# Side-chain swaps in a nanobody against a Treponema DUF2185 protein

We began with a 125-residue nanobody that rested all three of its CDR loops on the target, a DUF2185 domain-containing protein from Treponema.

The starting nanobody: DVQLVESGGGLVQPGGSLRLSCAASGRSLRSLKMGWFRQAPGKEREFVVAIRLAGRTEDAVSLEGRFTISRDNAKNTVYLQINSLRPEDTAVYYCASGEFGFFALLNTEIFYDYWGQGTLVTVSS

The target: MERTWSEELKNTTREIAGTGCMLQSIDGKSGIYVSAGNGSIEIHGIEDSGWMPLPTEEVIATFSNLEAMIEAGWVVD

Folding the sequences together gives this model.
Amino acid sequence: MERTWSEELKNTTREIAGTGCMLQSIDGKSGIYVSAGNGSIEIHGIEDSGWMPLPTEEVIATFSNLEAMIEAGWVVD
Amino acid sequence: DVQLVESGGGLVQPGGSLRLSCAASGRSLRSLKMGWFRQAPGKEREFVVAIRLAGRTEDAVSLEGRFTISRDNAKNTVYLQINSLRPEDTAVYYCASGEFGFFALLNTEIFYDYWGQGTLVTVSS
Repeated sequence: MERTWSEELKNTTREIAGTGCMLQSIDGKSGIYVSAGNGSIEIHGIEDSGWMPLPTEEVIATFSNLEAMIEAGWVVD
Repeated sequence: DVQLVESGGGLVQPGGSLRLSCAASGRSLRSLKMGWFRQAPGKEREFVVAIRLAGRTEDAVSLEGRFTISRDNAKNTVYLQINSLRPEDTAVYYCASGEFGFFALLNTEIFYDYWGQGTLVTVSS
């Protein structure tokens, strides 16, 4: 199994990622994209096994911008 | 707007295998979740298997892993591999697509916006 995301998936992430989007990390973690309002991005935990996945208050990771998020291995799922 | 066309259905014997295809046009599949549903005669349409953008899949537990979805974004096509076919698998199989986003559930029909017209799989006795 390839441990890197395809350029196609990274480009899709650039095109459609935004607050509320489900994300997957290269190491298998899941999270929800939350914009901090200054261009930075917080990735939040997901409320367990919901009909509608909602972000918890837990911040799993923070990135200064979308490219940093993608370089760290996070893509839309 | 996405148009989906299923193909590959037909008559098969129990224990056999079959691969269905779902060709999409109008929009690239790379930004869509894709799923397969089926409807047997006299029954409600039911979830079979689906795939997310990053490749995670979900299948109906009752089908015991006999159904595998894959996608080929370069060909804008999704596949359903059906193994160990049984008479109860006789159904019209539908390909469906939906937007990714806030509604991550894969097994619920209302989150799929575009549907093909179906392809019939008949498993003889």

Every structure here was computed, and each swap's effect was inferred from those predictions rather than measured. Numbering is sequential along each chain, not by antibody convention.

In CDR1, Arg30 lay against a target helix, touching Glu8, hydrogen-bonding to Thr12 and forming a salt bridge with Glu15. In CDR2, Arg52, Leu53 and Ala54 gathered around the target's last residue, Asp77. In CDR3, Phe100 covered target Ile16, Cys21 and Val76, while the binder's Leu105 and Phe111 leaned on target Trp51. This was our first template, meaning the best design so far.

## Ser31Phe and Phe102His

With Ser31Phe and Phe102His, the binder was predicted to grip better. Ser31 had only grazed the target helix, whereas phenylalanine lay against its Thr12, Glu15 and Ile16. His102 gave up faint contacts with target Met52 and Pro53. Fuller coverage of the helix may explain the gain, though neither swap was tried alone. Both entered the template.

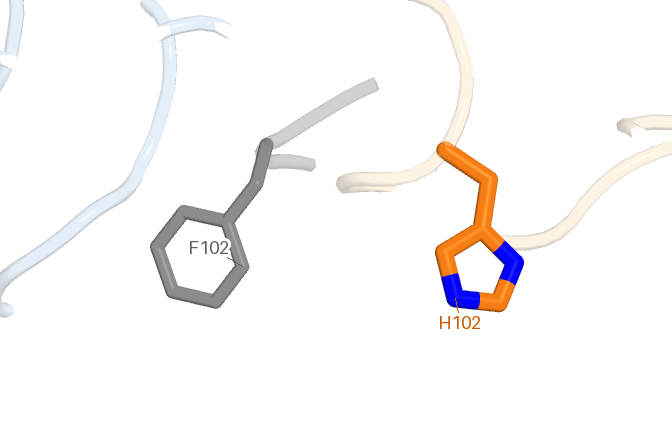
Phe102His, with the old binder laid onto the new pose, the old side chain gray and the new orange; target residues, blue in other close-ups, are too distant to appear. The close-ups each come from a single predicted structure, whose polar contacts are dashed; the description keeps to bonds found in a majority of the models.

## Arg30Leu and Leu53Ile

The Arg30Leu, Leu53Ile variant engaged the target far less strongly than the template in the prediction. It found no reliable pose, so we can reason only from the old contacts. Leucine could not reproduce arginine's bonds to target Thr12 and Glu15, and isoleucine's branching may have fitted poorly beside target Asp77.

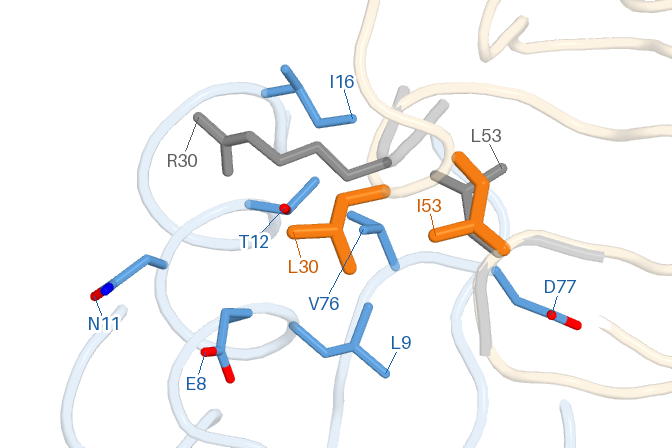
Arg30Leu and Leu53Ile, with target Glu8, Thr12, Val76 and Asp77.

## Gly55Arg

Applied to the template, Gly55Arg strongly disfavored predicted binding. Gly55 had merely brushed target Asp77, and the variant's placement was uncertain, so contacts did not explain the loss. Perhaps CDR2 needed glycine's small size or backbone freedom.

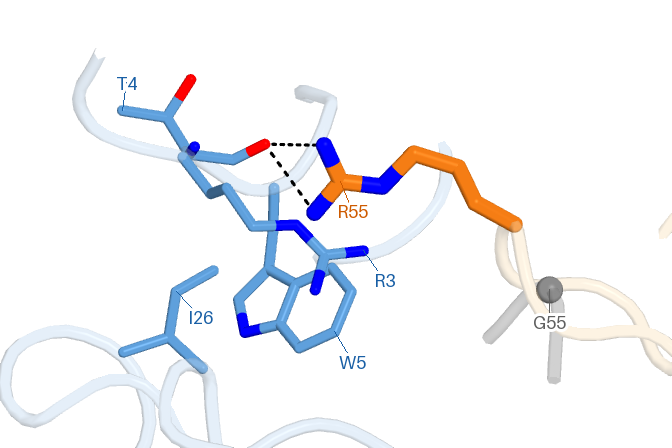
Gly55Arg, with target Arg3, Thr4, Trp5 and Ile26.

## Phe31Gly and Gly101Asp

Taken as a pair, Phe31Gly and Gly101Asp appeared to weaken modelled binding severely, leaving no dependable pose. Glycine removed the ring covering target Thr12, Glu15 and Ile16. The binder's Gly101 had made no lasting contact, but adding a charge there could also have hurt.

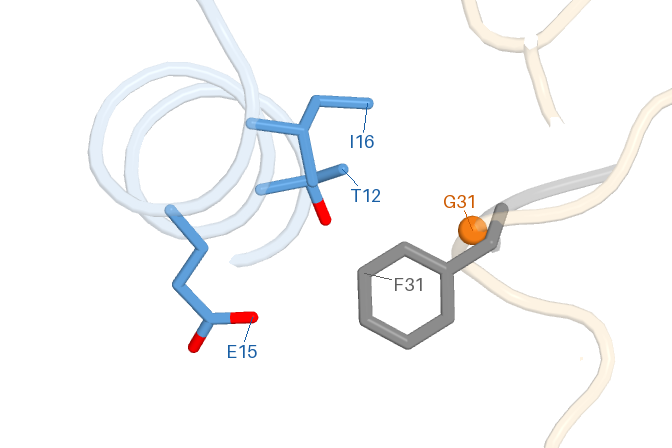
Phe31Gly, with target Thr12, Glu15 and Ile16.

## Arg52His and Ala54Phe

Once Arg52His and Ala54Phe were present, the computed hold loosened sharply. Both original residues had touched target Asp77, and the small Ala54 also nestled against target Trp5 and Gln24. A phenyl ring may have overfilled that space, although no trustworthy pose emerged to show it.

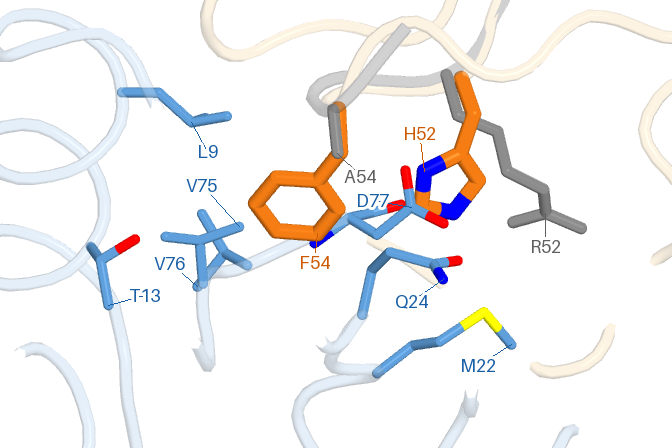
Arg52His and Ala54Phe laid onto the template's pose, with target Met22, Gln24 and Asp77.

## Arg52Gly and Ala104Ser

When Arg52Gly and Ala104Ser were introduced, the predicted verdict was major impairment, with the binder's position unresolved. Arg52 had rested on target Asp77, and Ala104 on target Pro53. Glycine may have slackened CDR2, while serine brought a hydroxyl to a nonpolar contact.

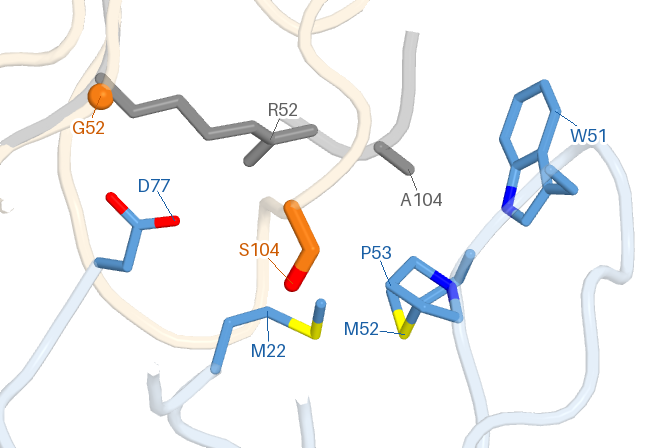
Arg52Gly and Ala104Ser, with target Met22, Pro53 and Asp77.

## Leu53Ile and Ala54Tyr

With Leu53Ile and Ala54Tyr, the modelled grip was far worse, and no clear pose formed. Both positions had contacted target Asp77. Crowding near target Trp5 and Gln24 was again plausible, but Leu53Ile had now appeared in two large losses, so we could not single out the tyrosine.

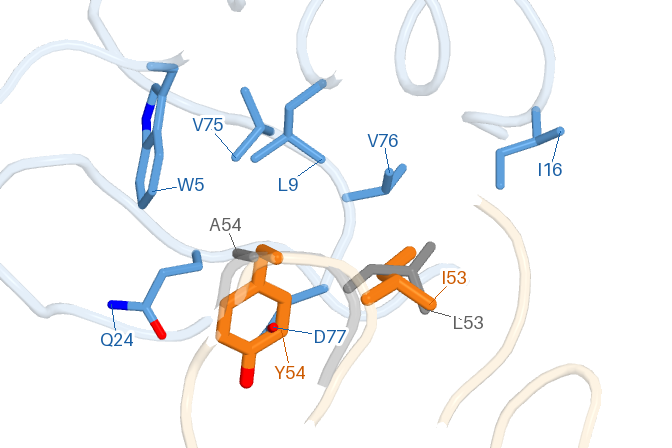
Leu53Ile and Ala54Tyr laid onto the template's pose, with target Trp5, Gln24 and Asp77.

## Phe100Asp

The Phe100Asp variant was predicted to engage less strongly than the template. Phenylalanine had touched target Ile16, Cys21, Val76 and Asp77; aspartate kept none of these. CDR2 shifted too, with Ala54 losing target Gln24 and Asp77 as Leu53 gained a backbone bond to the latter. A carboxylate probably suited this largely nonpolar patch poorly.

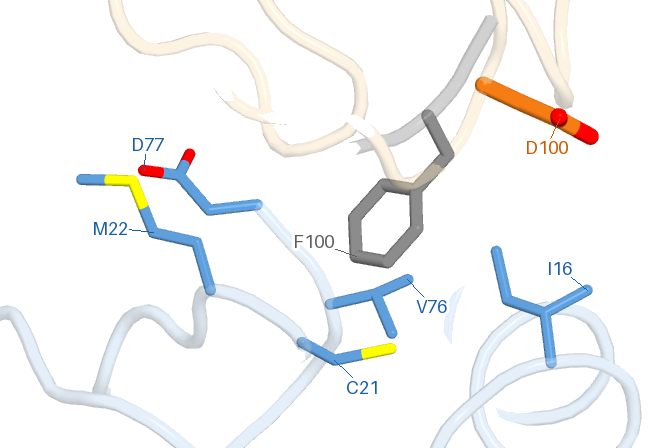
Phe100Asp, with target Ile16, Cys21, Val76 and Asp77.

## Arg52Ser and Leu105Lys

Applied to the template, Arg52Ser and Leu105Lys favored computed binding. In the template, Arg52 had simply leaned on target Asp77; serine also hydrogen-bonded to it, and a backbone bond to that aspartate passed from binder Ala54 to Leu53. Lys105 lost leucine's contacts with target Gly50 and Trp51 and just reached target Asp48. A neater CDR2 fit may have helped, but the swaps were not separated. Both joined the template.

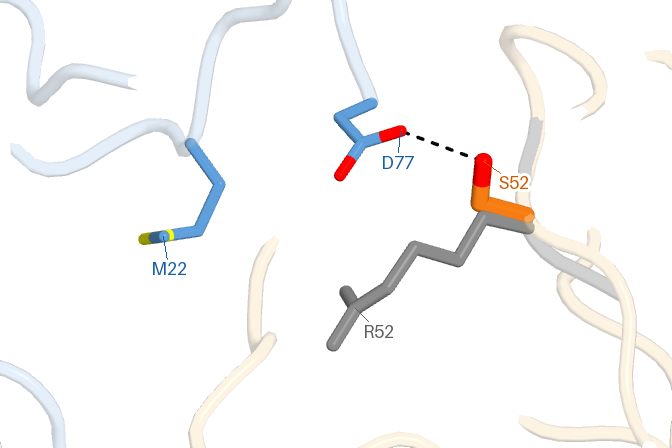
Arg52Ser, with target Met22 and Asp77.

## Arg30Ser and Arg56Gln

Taken together, Arg30Ser and Arg56Gln appeared to disfavor binding heavily in the prediction, which gave no settled pose. In the template, Arg30 paired with target Glu15 and Arg56 with target Asp77. Removing both positive charges probably cost those salt bridges.

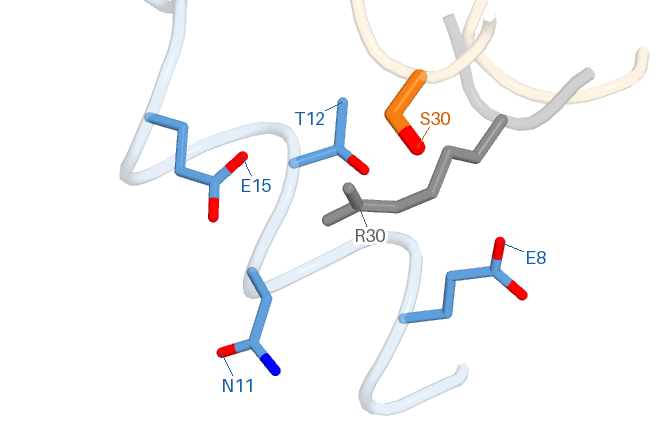
Arg30Ser, with target Glu8, Asn11, Thr12 and Glu15.

## Arg30Asn and Leu53Phe

With Arg30Asn and Leu53Phe present, the expected hold loosened greatly, and the binder could not be placed reliably. Asparagine lacked the reach and charge that had served target Glu15. Phenylalanine may also have disturbed the backbone bond between binder position 53 and target Asp77.

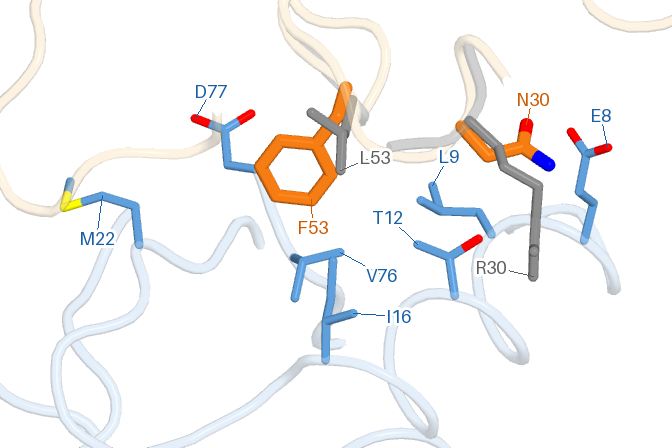
Arg30Asn and Leu53Phe laid onto the template's pose, with target Glu8, Thr12, Val76 and Asp77.

## Phe31Leu and Ser52Tyr

When Phe31Leu and Ser52Tyr went in, the computed verdict was impairment. Leu31 kept target Ile16 but lost Thr12. Tyr52 touched target Asp77 without serine's hydrogen bond, and the backbone bond moved back from binder Leu53 to Ala54. Either swap could have been responsible.

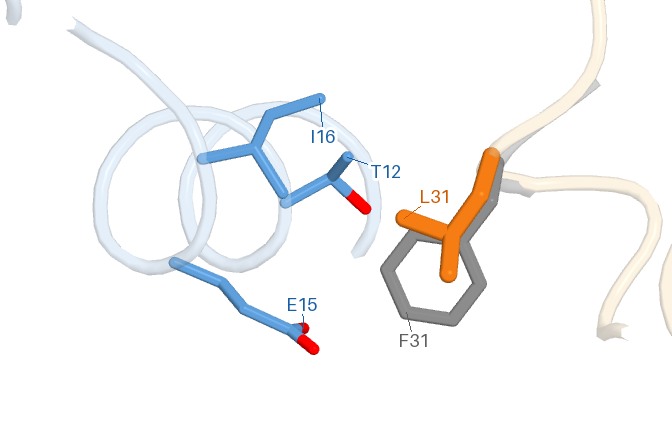
Phe31Leu, with target Thr12, Glu15 and Ile16.

## Phe100Glu

With Phe100Glu, the binder was predicted to grip far worse, and its pose became uncertain. The ring had covered target Ile16, Cys21 and Val76. As with aspartate, the likely problem was the cost of pulling a charged group out of water onto that surface.

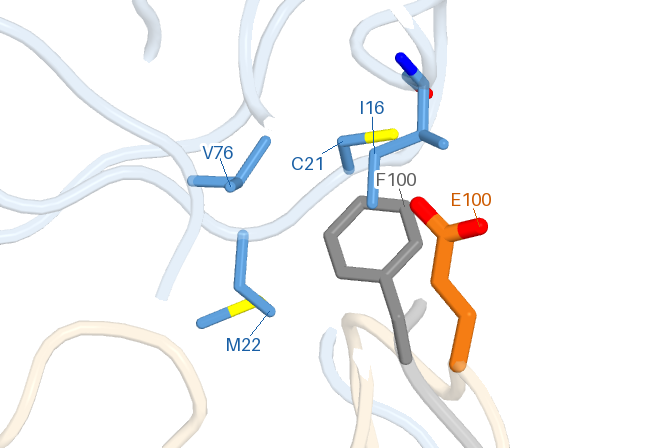
Phe100Glu laid onto the template's pose, with target Ile16, Cys21, Met22 and Val76.

## Arg56His

The Arg56His variant engaged far less strongly than the template in the modelling, with no convincing placement. Histidine, shorter and mostly neutral, was unlikely to sustain the salt bridge to target Asp77. Because this swap came alone, it pointed directly to the binder's Arg56.

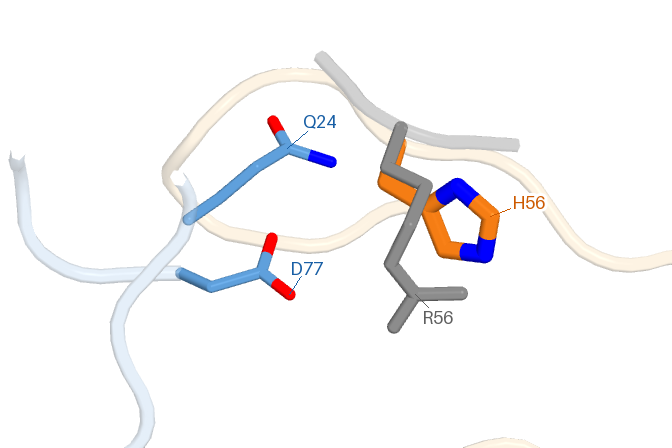
Arg56His, with target Gln24 and Asp77.

## Phe100Gly

Applied to the template, Phe100Gly favored predicted binding. The ring's contacts with target Ile16, Cys21 and Val76 dwindled to a light touch on Ile16, but the binder's Gly101 gained a backbone-to-backbone hydrogen bond with target Met22. Glycine plausibly let CDR3 approach that strand without the charge that aspartate and glutamate had brought. This swap was carried forward.

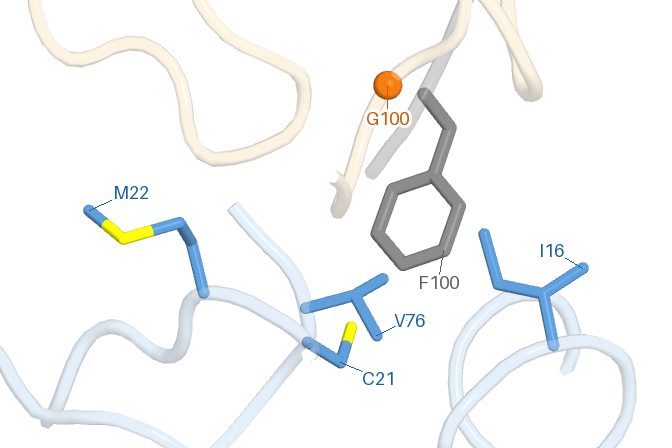
Phe100Gly, with target Ile16, Cys21, Met22 and Val76.

## Arg30Pro and Ala104Leu

Taken jointly, Arg30Pro and Ala104Leu appeared to disfavor modelled binding strongly, and no firm pose remained. Proline could not replace arginine's bonds to target Thr12 and Glu15, and may have distorted CDR1. Ala104 had only skimmed target Pro53, leaving leucine's role unclear.

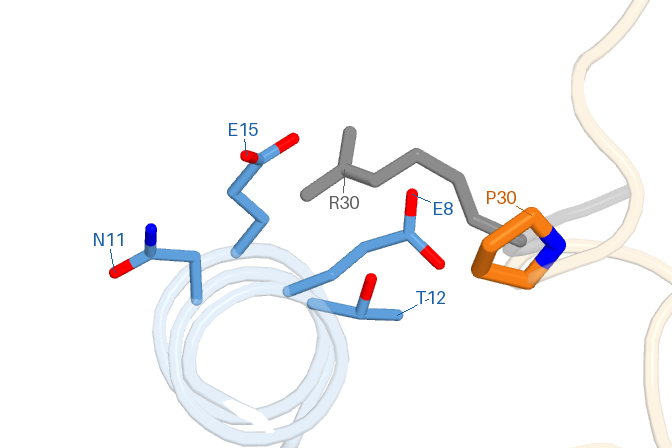
Arg30Pro laid onto the template's pose, with target Glu8, Asn11, Thr12 and Glu15.

## Ser52Asn and Arg56Tyr

Once Ser52Asn and Arg56Tyr were in place, the predicted hold loosened drastically, without a credible pose. Ser52 had hydrogen-bonded to target Asp77, and Arg56 had balanced its charge. Given the Arg56His trial, losing the arginine might alone have been enough.

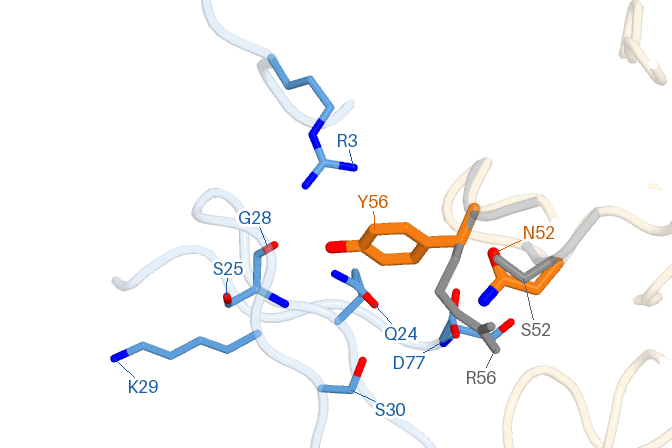
Ser52Asn and Arg56Tyr laid onto the template's pose, with target Gln24, Gly28, Ser30 and Asp77.

## The complex as a whole

The best design carried Ser31Phe, Arg52Ser, Phe100Gly, Phe102His and Leu105Lys. Its predicted binding was far better than the start's, though the interface was modelled with only moderate confidence.

Its sequence: DVQLVESGGGLVQPGGSLRLSCAASGRSLRFLKMGWFRQAPGKEREFVVAISLAGRTEDAVSLEGRFTISRDNAKNTVYLQINSLRPEDTAVYYCASGEGGHFAKLNTEIFYDYWGQGTLVTVSS

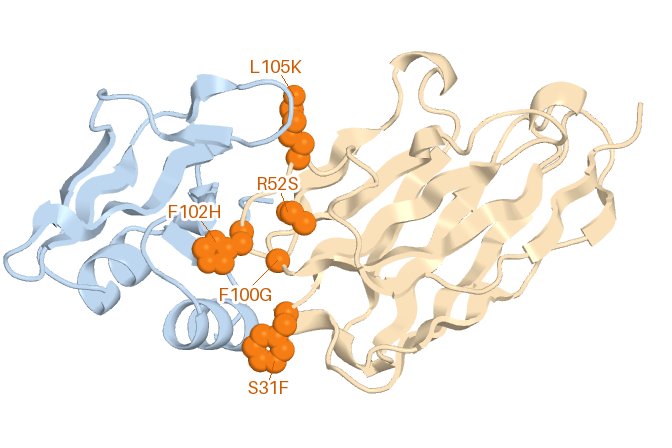
The whole final complex, with the target pale blue, the binder pale orange and side chains differing from the start as orange spheres.

So what does this target want? Along its helix, the predictions favor binder Arg30 for polar bonds to target Thr12 and Glu15, and an aromatic Phe31 over target Thr12 and Ile16. Around target Asp77, they favor a compact CDR2: a small hydrogen-bond donor at 52, Leu53 bonding through its backbone, small residues at 54 and 55, and a long, positive Arg56.

In CDR3, they favor glycine at 100, with Gly101 bonding to target Met22. The final model also placed binder His102 on target Cys21, Phe103 on target Met52, Lys105 in a salt bridge with target Asp48, and the nonpolar Ile110 and Phe111 on target Trp51, although no trial isolated those contacts.

The predictions argue most directly against acids at binder position 100, arginine at 55 and histidine at 56. Paired swaps also caution against replacing Arg30, shrinking Phe31 or putting aromatic bulk at 52 through 54.